How can a small helical protein grip a patch where greasy side chains lie among charged and polar ones? It has to cover the former without stranding the latter away from water. That is the problem posed by this site on PTS glucose transporter subunit IIA from Bacillota, approached here with a 68-residue minibinder. All structures and effects of sequence changes below are computed predictions, not measurements.

Target sequence: MFQFMKKKIELFTPAKCQVIPIHEVEDAVFSQKVVGDGCAILPYEDMICSPVNGEVTLVFRTNHAIGIKSVEGIELLIHIGIDTVELKGEGFENQVKLGDQVKVGTPLSKIDRAFIKEQGKSLQTPIVITNDYHVVQVEKGEKNVGALMMKVVKN

Starting binder: SEAERQELLEALSRRVLDWIKEVDATESPEEDPEAMDRLLAEIAAETDADPEHMRLLRKAIESFFPSP

Structure prediction before any mutation:
Amino acid sequence: MFQFMKKKIELFTPAKCQVIPIHEVEDAVFSQKVVGDGCAILPYEDMICSPVNGEVTLVFRTNHAIGIKSVEGIELLIHIGIDTVELKGEGFENQVKLGDQVKVGTPLSKIDRAFIKEQGKSLQTPIVITNDYHVVQVEKGEKNVGALMMKVVKN
Amino acid sequence: SEAERQELLEALSRRVLDWIKEVDATESPEEDPEAMDRLLAEIAAETDADPEHMRLLRKAIESFFPSP
Repeated sequence: MFQFMKKKIELFTPAKCQVIPIHEVEDAVFSQKVVGDGCAILPYEDMICSPVNGEVTLVFRTNHAIGIKSVEGIELLIHIGIDTVELKGEGFENQVKLGDQVKVGTPLSKIDRAFIKEQGKSLQTPIVITNDYHVVQVEKGEKNVGALMMKVVKN
Repeated sequence: SEAERQELLEALSRRVLDWIKEVDATESPEEDPEAMDRLLAEIAAETDADPEHMRLLRKAIESFFPSP
């Protein structure tokens, strides 16, 4: 009932990228939605930007993951690459800190894609919802930065 | 059933994710290297989590904190 009346909230690509369904991510933790519902991107450029308007709520010490709470209340986790926690911050240059306000397109992290690939790590970047929202639409394929990536509704 | 098993995984995943956020906010994992093992032991003792649940939950934590 209430779902028919709820506004679909749009989230936008954090980079020029390929948008990938979450089940195609090459890591079971993400592909089985253990962290949450969502999608992933494969970035074609080194700047990763915010997919939402909101506030930075998490910056992991190894700099490979950033959490944002959107103005609508979506808690979003951006995990840059796969197994990139093992790089211990090398290849990641934070553009934000805990508590910063961001808009769609605000730079979050400058990543060294060549270095990350040289270290044998996948650049697939899960973008997952960690609270009581879920994905109703994913816009698969190649996109410019700031393009529609997915639509989300409250549970 | 598989649906019940999946519902348990989802509940445990939210618990683990909340724990990950709390650890990141308050203490370095280097200061308490046994905290992950303690959480996972509590889950194993308190719930019907099976070995595959436990393996996935451990991998989820390891996606956010480097190994010692």

In the starting model, the binder's first helix lies against target Val34, Val35, Leu58 and Phe60. Its third helix covers target Val29 and sets binder Phe64 among several mostly nonpolar side chains, while the tail reaches target Thr62 and Val85. This design is our initial best design so far.

## Variant 1

Do Ser13Ala, Lys21Met and Asp24Phe, all in the first helix, affect binding?

Result: They don't appear to; predicted binding is about the same, so the starting design stays.

Ala13 still rests on target Val34 but cannot donate serine's hydrogen bond to its backbone. Met21 gives up a salt bridge to target Glu75 and a hydrogen bond to Thr130, adding contact with Leu77. Phe24 spreads beyond target Phe60 to Leu58, Val59 and Arg61. The added packing may offset the lost polar bonds.

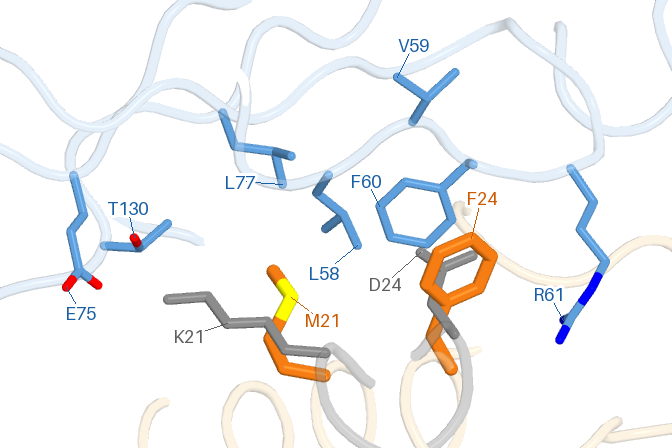
Asp24Phe and Lys21Met, with old side chains gray and new ones orange, near target Leu58, Phe60, Glu75 and Leu77 in blue. Throughout, dashed lines are the polar contacts of just the one model drawn; the text goes by what most predictions agree on, which may be fewer bonds.

## Variant 2

What is your best estimate: do Leu17Met and Phe64Glu strengthen, weaken or preserve binding?

Result: They weaken it greatly, by this prediction, and are dropped.

Binder Leu17 lay against target Val35 and Thr130, and binder Phe64 nestled among target Val35, Phe60, Ala65, Leu77 and His79. The variant cannot be placed reliably, so its contacts are unknown. Burying a charge in that largely nonpolar pocket is a likely cost, though the two replacements cannot be separated.

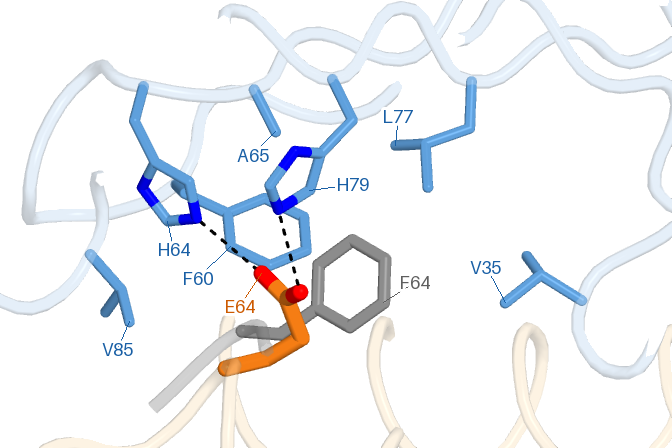
Phe64Glu with target Val35, Phe60, Ala65, Leu77 and His79.

## Variant 3

Is the variant with Ala60Arg and Phe64Leu, both in the third helix, worse at binding than the best design so far?

Result: Yes, it is predicted to be far worse, and is set aside.

Again no trustworthy bound arrangement emerges. Binder Ala60 sat against target Val29, where a long, charged arginine may not fit. Leucine keeps position 64 nonpolar but offers less surface than an aromatic ring. Either or both could be responsible.

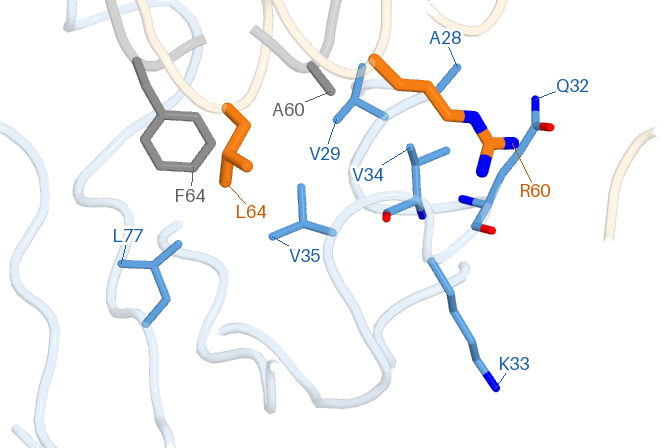
Phe64Leu and Ala60Arg, laid onto the earlier design's pose, near target Val29, Val34, Val35 and Leu77.

## Variant 4

Phe65Leu, in the binder's tail: keep or toss?

Result: Keep; predicted binding improves greatly, making this the best design so far.

Binder Phe65 leaned on target Phe60, whereas Leu65 only grazes target Val85. Elsewhere, binder Phe64 now reaches target Phe30, and binder Asp24 hydrogen-bonds to the backbone of target Arg61, although binder Lys21 loses its bonds to target Glu75 and Thr130. Since leucine itself touches so little, removing the ring plausibly lets its neighbours settle better.

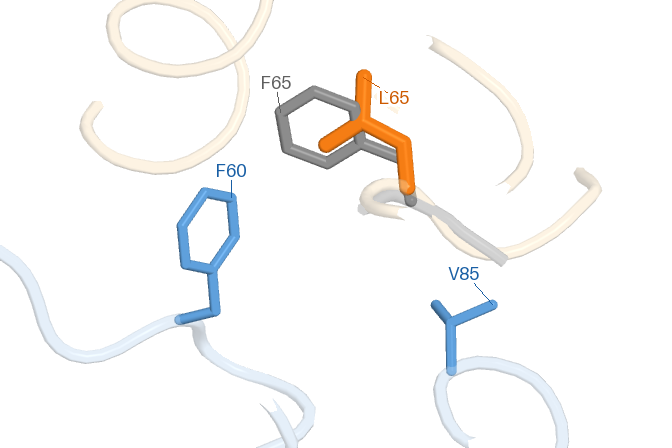
Phe65Leu with target Phe60 and Val85.

## Variant 5

True or false: Glu34Ala, in the second helix, changes binding very little?

Result: True, as modelled, and the best design so far is unchanged.

Neither side chain makes a lasting contact with the target, which probably explains the indifference. Binder Phe64 loses touch with target Phe30 at no evident cost.

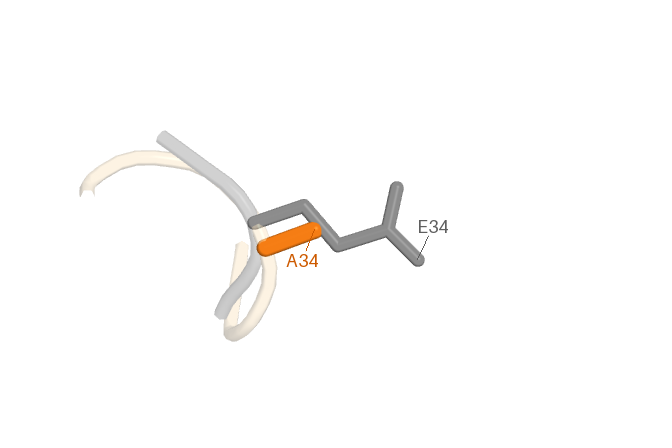
Glu34Ala, with no target residue close enough to be drawn.

## Variant 6

Claim: the variant with Asp24Glu, Glu30Tyr and Ser63Ile binds about as well as the best design so far. True or false?

Result: False; it is predicted to bind worse and is not kept.

Glu24 adds a salt bridge to target Arg61, and Tyr30, like the glutamate before it, has no stable partner. Ile63 keeps the backbone hydrogen bonds to target His64 and His79 and adds packing against Val29 and Phe30, while binder Phe64 loses target Phe30. These contacts do not explain the decline, a reminder that extra contacts need not help.

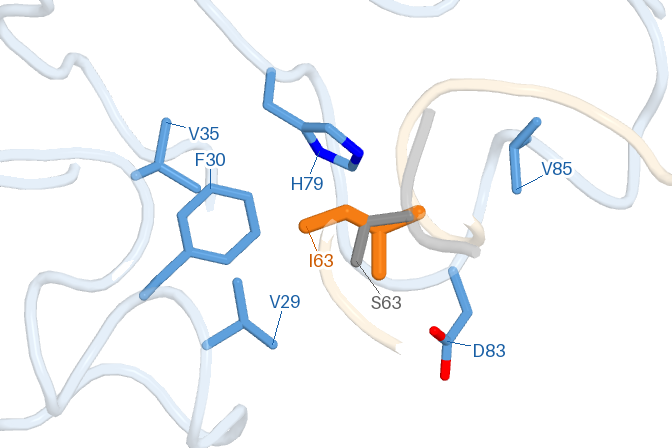
Ser63Ile with target Val29, Phe30, His79 and Asp83.

## Variant 7

Do Lys21Ile, Lys59Ile and Phe64Leu affect how the binder holds the target?

Result: They seem to: predicted binding weakens sharply, and all are discarded.

Ile21 and Ile59 retain the lysines' packing against target Leu58 and Val29, respectively. Leu64 still meets target Phe60, Leu77 and His79 but no longer reaches Phe30, Val35 or Ala65. An underfilled pocket is the natural inference, though losing the lysines may also matter.

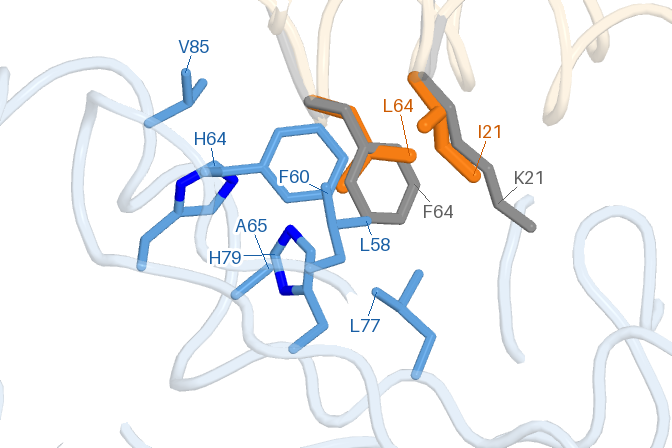
Phe64Leu and Lys21Ile with target Leu58, Phe60, Leu77 and His79.

## Variant 8

Would you expect Ser13Gly and Glu27Leu to strengthen, weaken or preserve binding?

Result: They strengthen it, by this prediction, and both are carried forward.

Gly13 loses serine's hydrogen bond and now only brushes target Val34. In the loop after the first helix, Leu27 makes a backbone hydrogen bond to target Arg61, where glutamate simply packed. Binder Gln6 also gains a hydrogen bond to the backbone of target Gln32. The helix may sit a little differently, but neither replacement can be credited alone.

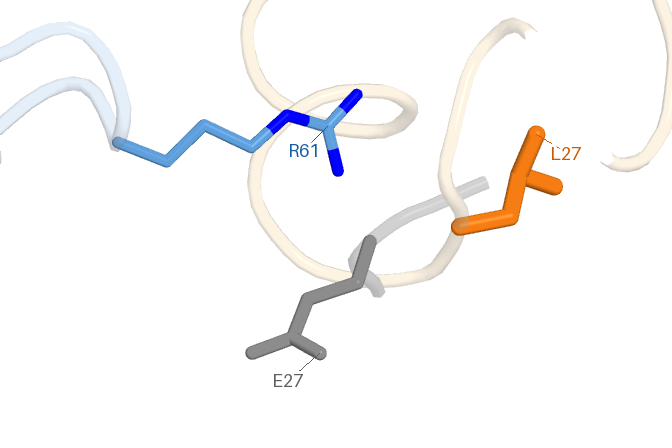
Glu27Leu with target Arg61.

## Variant 9

Does the Pro29Val variant bind worse than the best design so far?

Result: No, the two are comparable in the prediction, and proline stays.

At the start of the second helix, Pro29 rested against target Arg61; valine makes no lasting contact. Binder Leu27 now packs against that arginine instead of hydrogen-bonding to it, perhaps an even exchange.

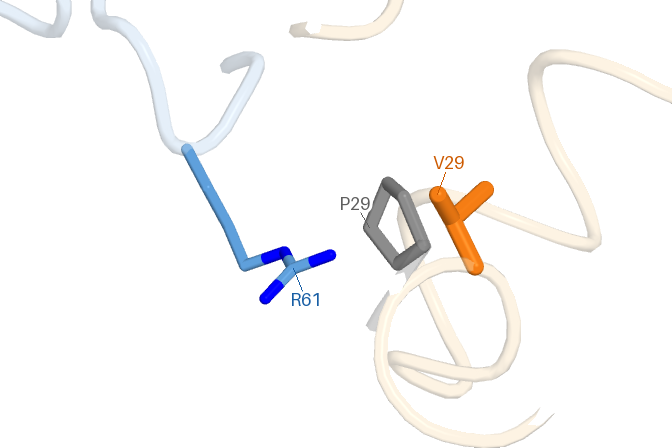
Pro29Val with target Arg61.

## Variant 10

Arg14Phe, in the first helix: keep or toss?

Result: Toss; computed binding is much worse.

Arg14 only skimmed target Val34, whereas Phe14 presses on target Thr130. Farther along, binder Asp24 loses its packing on target Phe60 and its hydrogen bond to the backbone of Arg61, and binder Leu27 loses its own bond to that arginine. The new ring may tilt the helix, disturbing its far end.

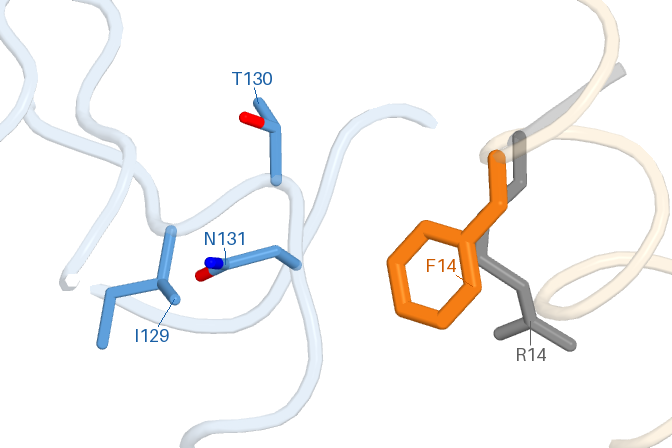
Arg14Phe with target Ile129, Thr130 and Asn131.

## Variant 11

True or false: Arg14Leu, Phe64Val and Ser67Asn together change binding very little?

Result: False; predicted binding deteriorates severely, and none is retained.

The model finds no dependable placement for this variant. Beforehand, binder Arg14 and Ser67 had little or no contact, while binder Phe64 filled the pocket. Its replacement by the much smaller valine is the leading suspect, though variant 10 shows that position 14 can matter too.

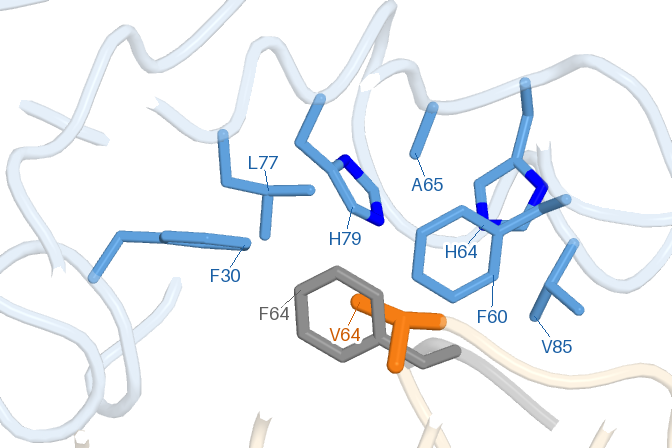
Phe64Val with target Phe30, Phe60, Leu77 and His79.

## Variant 12

Claim: with Ile20Val and Leu57Met, binding about equals that of the best design so far. True or false?

Result: True, about equal as modelled, so neither is adopted.

Val20, one carbon shorter than isoleucine, still meets target Phe60 from the first helix. In the third helix, Met57 makes the same glancing contact with target Val34 as leucine. Both conservative changes seem to preserve the original roles.

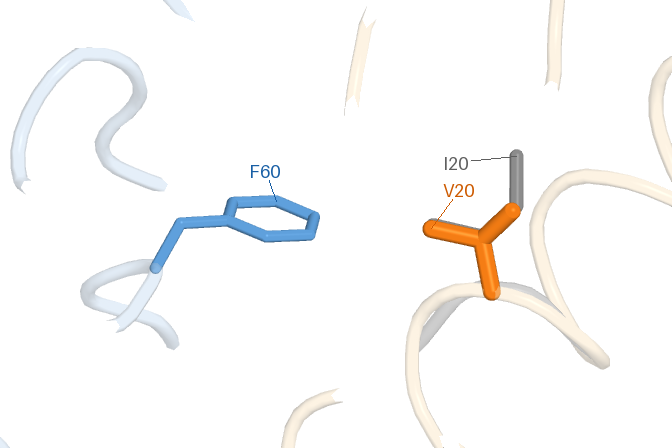
Ile20Val with target Phe60.

## Variant 13

Do Glu10Gly, Gly13Val and Ala60Lys make a difference to binding?

Result: It seems so: predicted binding is far weaker, and the variant is dropped.

No reliable complex is obtained. Binder Glu10 lightly touched target Lys33 and Val34, while the small Gly13 and Ala60 faced target Val34 and Val29. Larger side chains could crowd this stretch of the target, and glycine at position 10 could loosen the binder's helix.

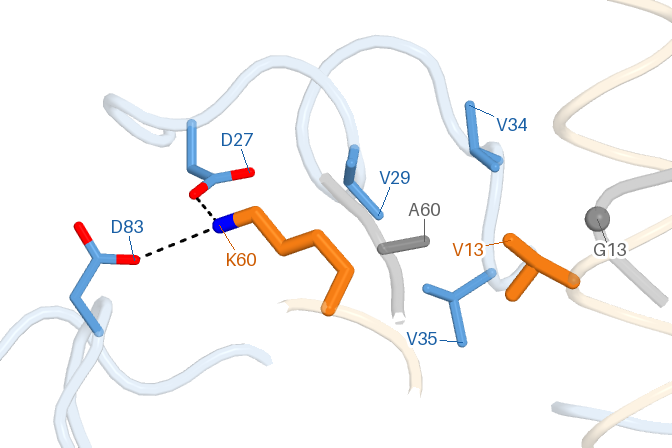
Ala60Lys and Gly13Val with target Asp27, Val29, Val34 and Val35.

## Variant 14

What is your estimate for Glu10Arg, Ile20Leu and Pro66Arg: stronger, weaker or unchanged binding?

Result: Much weaker, by this prediction, so none is kept.

Position 10 remains marginal beside target Lys33. Leu20 loses isoleucine's contact with target Phe60, and Arg66 leaves proline's seat on target Thr62 and Val85 for Lys88. Binder Asp24 also loses a salt bridge to target Arg61. Since valine preserved the Phe60 contact, branching near the backbone may suit position 20, but the loss of the rigid proline could matter as much.

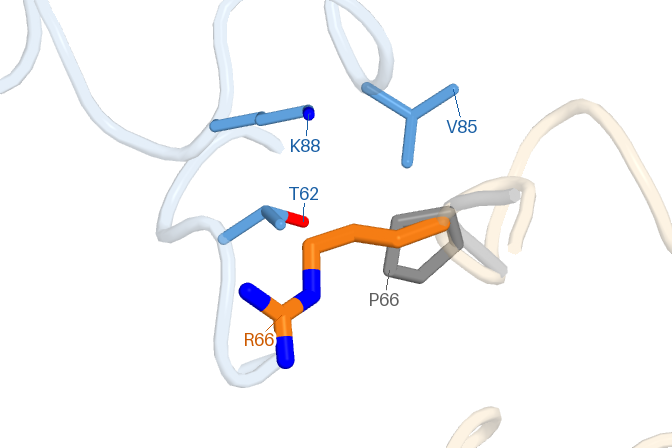
Pro66Arg with target Thr62, Val85 and Lys88.

## Variant 15

Is the variant with Val23Ala, Pro29Val and Asp32Ile worse at binding than the best design so far?

Result: No, it is predicted to be better, and all three are carried forward.

Near the end of the first helix, Ala23 forms a backbone hydrogen bond to target Arg61, which Val23 scarcely reached. Val29 touches that arginine more lightly than proline did, Ile32 newly brushes it, and binder Pro66 now packs against it. Pro29Val alone made little difference, so the gain probably involves the other replacements or the combination.

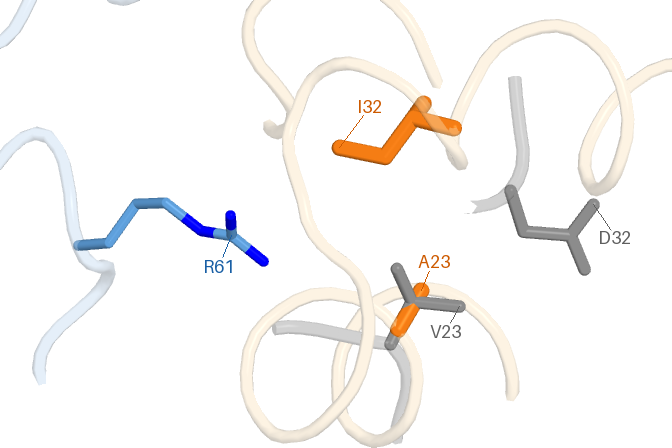
Val23Ala and Asp32Ile with target Arg61.

## Variant 16

Ala23Lys: keep or toss, as far as binding goes?

Result: Either; predicted binding is about the same, and alanine stays.

Lys23 makes the same hydrogen bond to target Arg61. Because that bond uses the binder's backbone, it can plausibly survive a very different side chain.

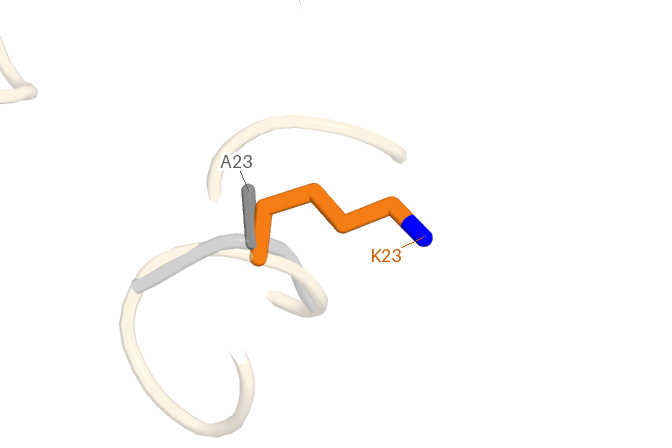
Ala23Lys, with no target residue near enough to be drawn.

## Variant 17

True or false: Leu65Val has very little effect on binding?

Result: True, according to the prediction, and leucine remains.

Both side chains only graze target Val85. This fits the idea that variant 4 gained more from removing phenylalanine than from any contact specific to leucine.

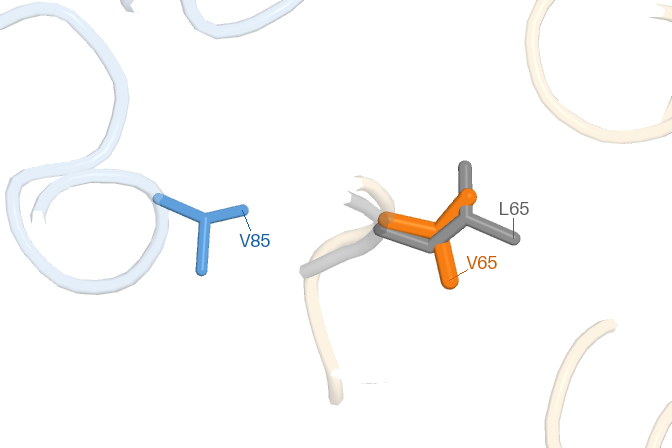
Leu65Val with target Val85.

## What this target wants

The best design overall carries Ser13Gly, Val23Ala, Glu27Leu, Pro29Val, Asp32Ile and Phe65Leu. It is predicted to bind far better than the start, with a confidently modelled interface.

Final sequence: SEAERQELLEALGRRVLDWIKEADATLSVEEIPEAMDRLLAEIAAETDADPEHMRLLRKAIESFLPSP

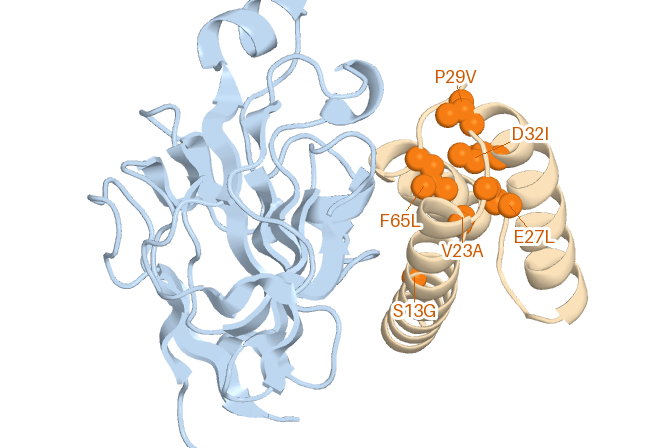
The whole final complex, with the target pale blue, the binder pale orange and the side chains that differ from the start as orange spheres.

The predictions favor phenylalanine at binder position 64, filling the pocket formed by target Phe30, Val35, Phe60, Ala65, Leu77 and His79. Every variant replacing it fares far worse, although each also carries other changes. Around it, the favored design has nonpolar support: binder Leu17 on target Val35 and Leu77, isoleucine at 20 (valine also serves) on target Phe60, and binder Pro66 on target Thr62 and Val85. Small residues at binder positions 13 and 60 appear to suit the approach to target Val34 and Val29.

At the polar rim, the predictions favor engaging target Arg61 through binder Asp24 and the backbone at positions 23 and 27, while the backbone of binder Ser63 bonds to target His64 and His79. Binder position 65 does better with leucine or valine than with phenylalanine, and phenylalanine at 14 is also disfavored; both lessons rest on single replacements. Less directly, the predictions argue against long, charged side chains at binder positions 60 and 66, and against a smaller or charged residue at 64.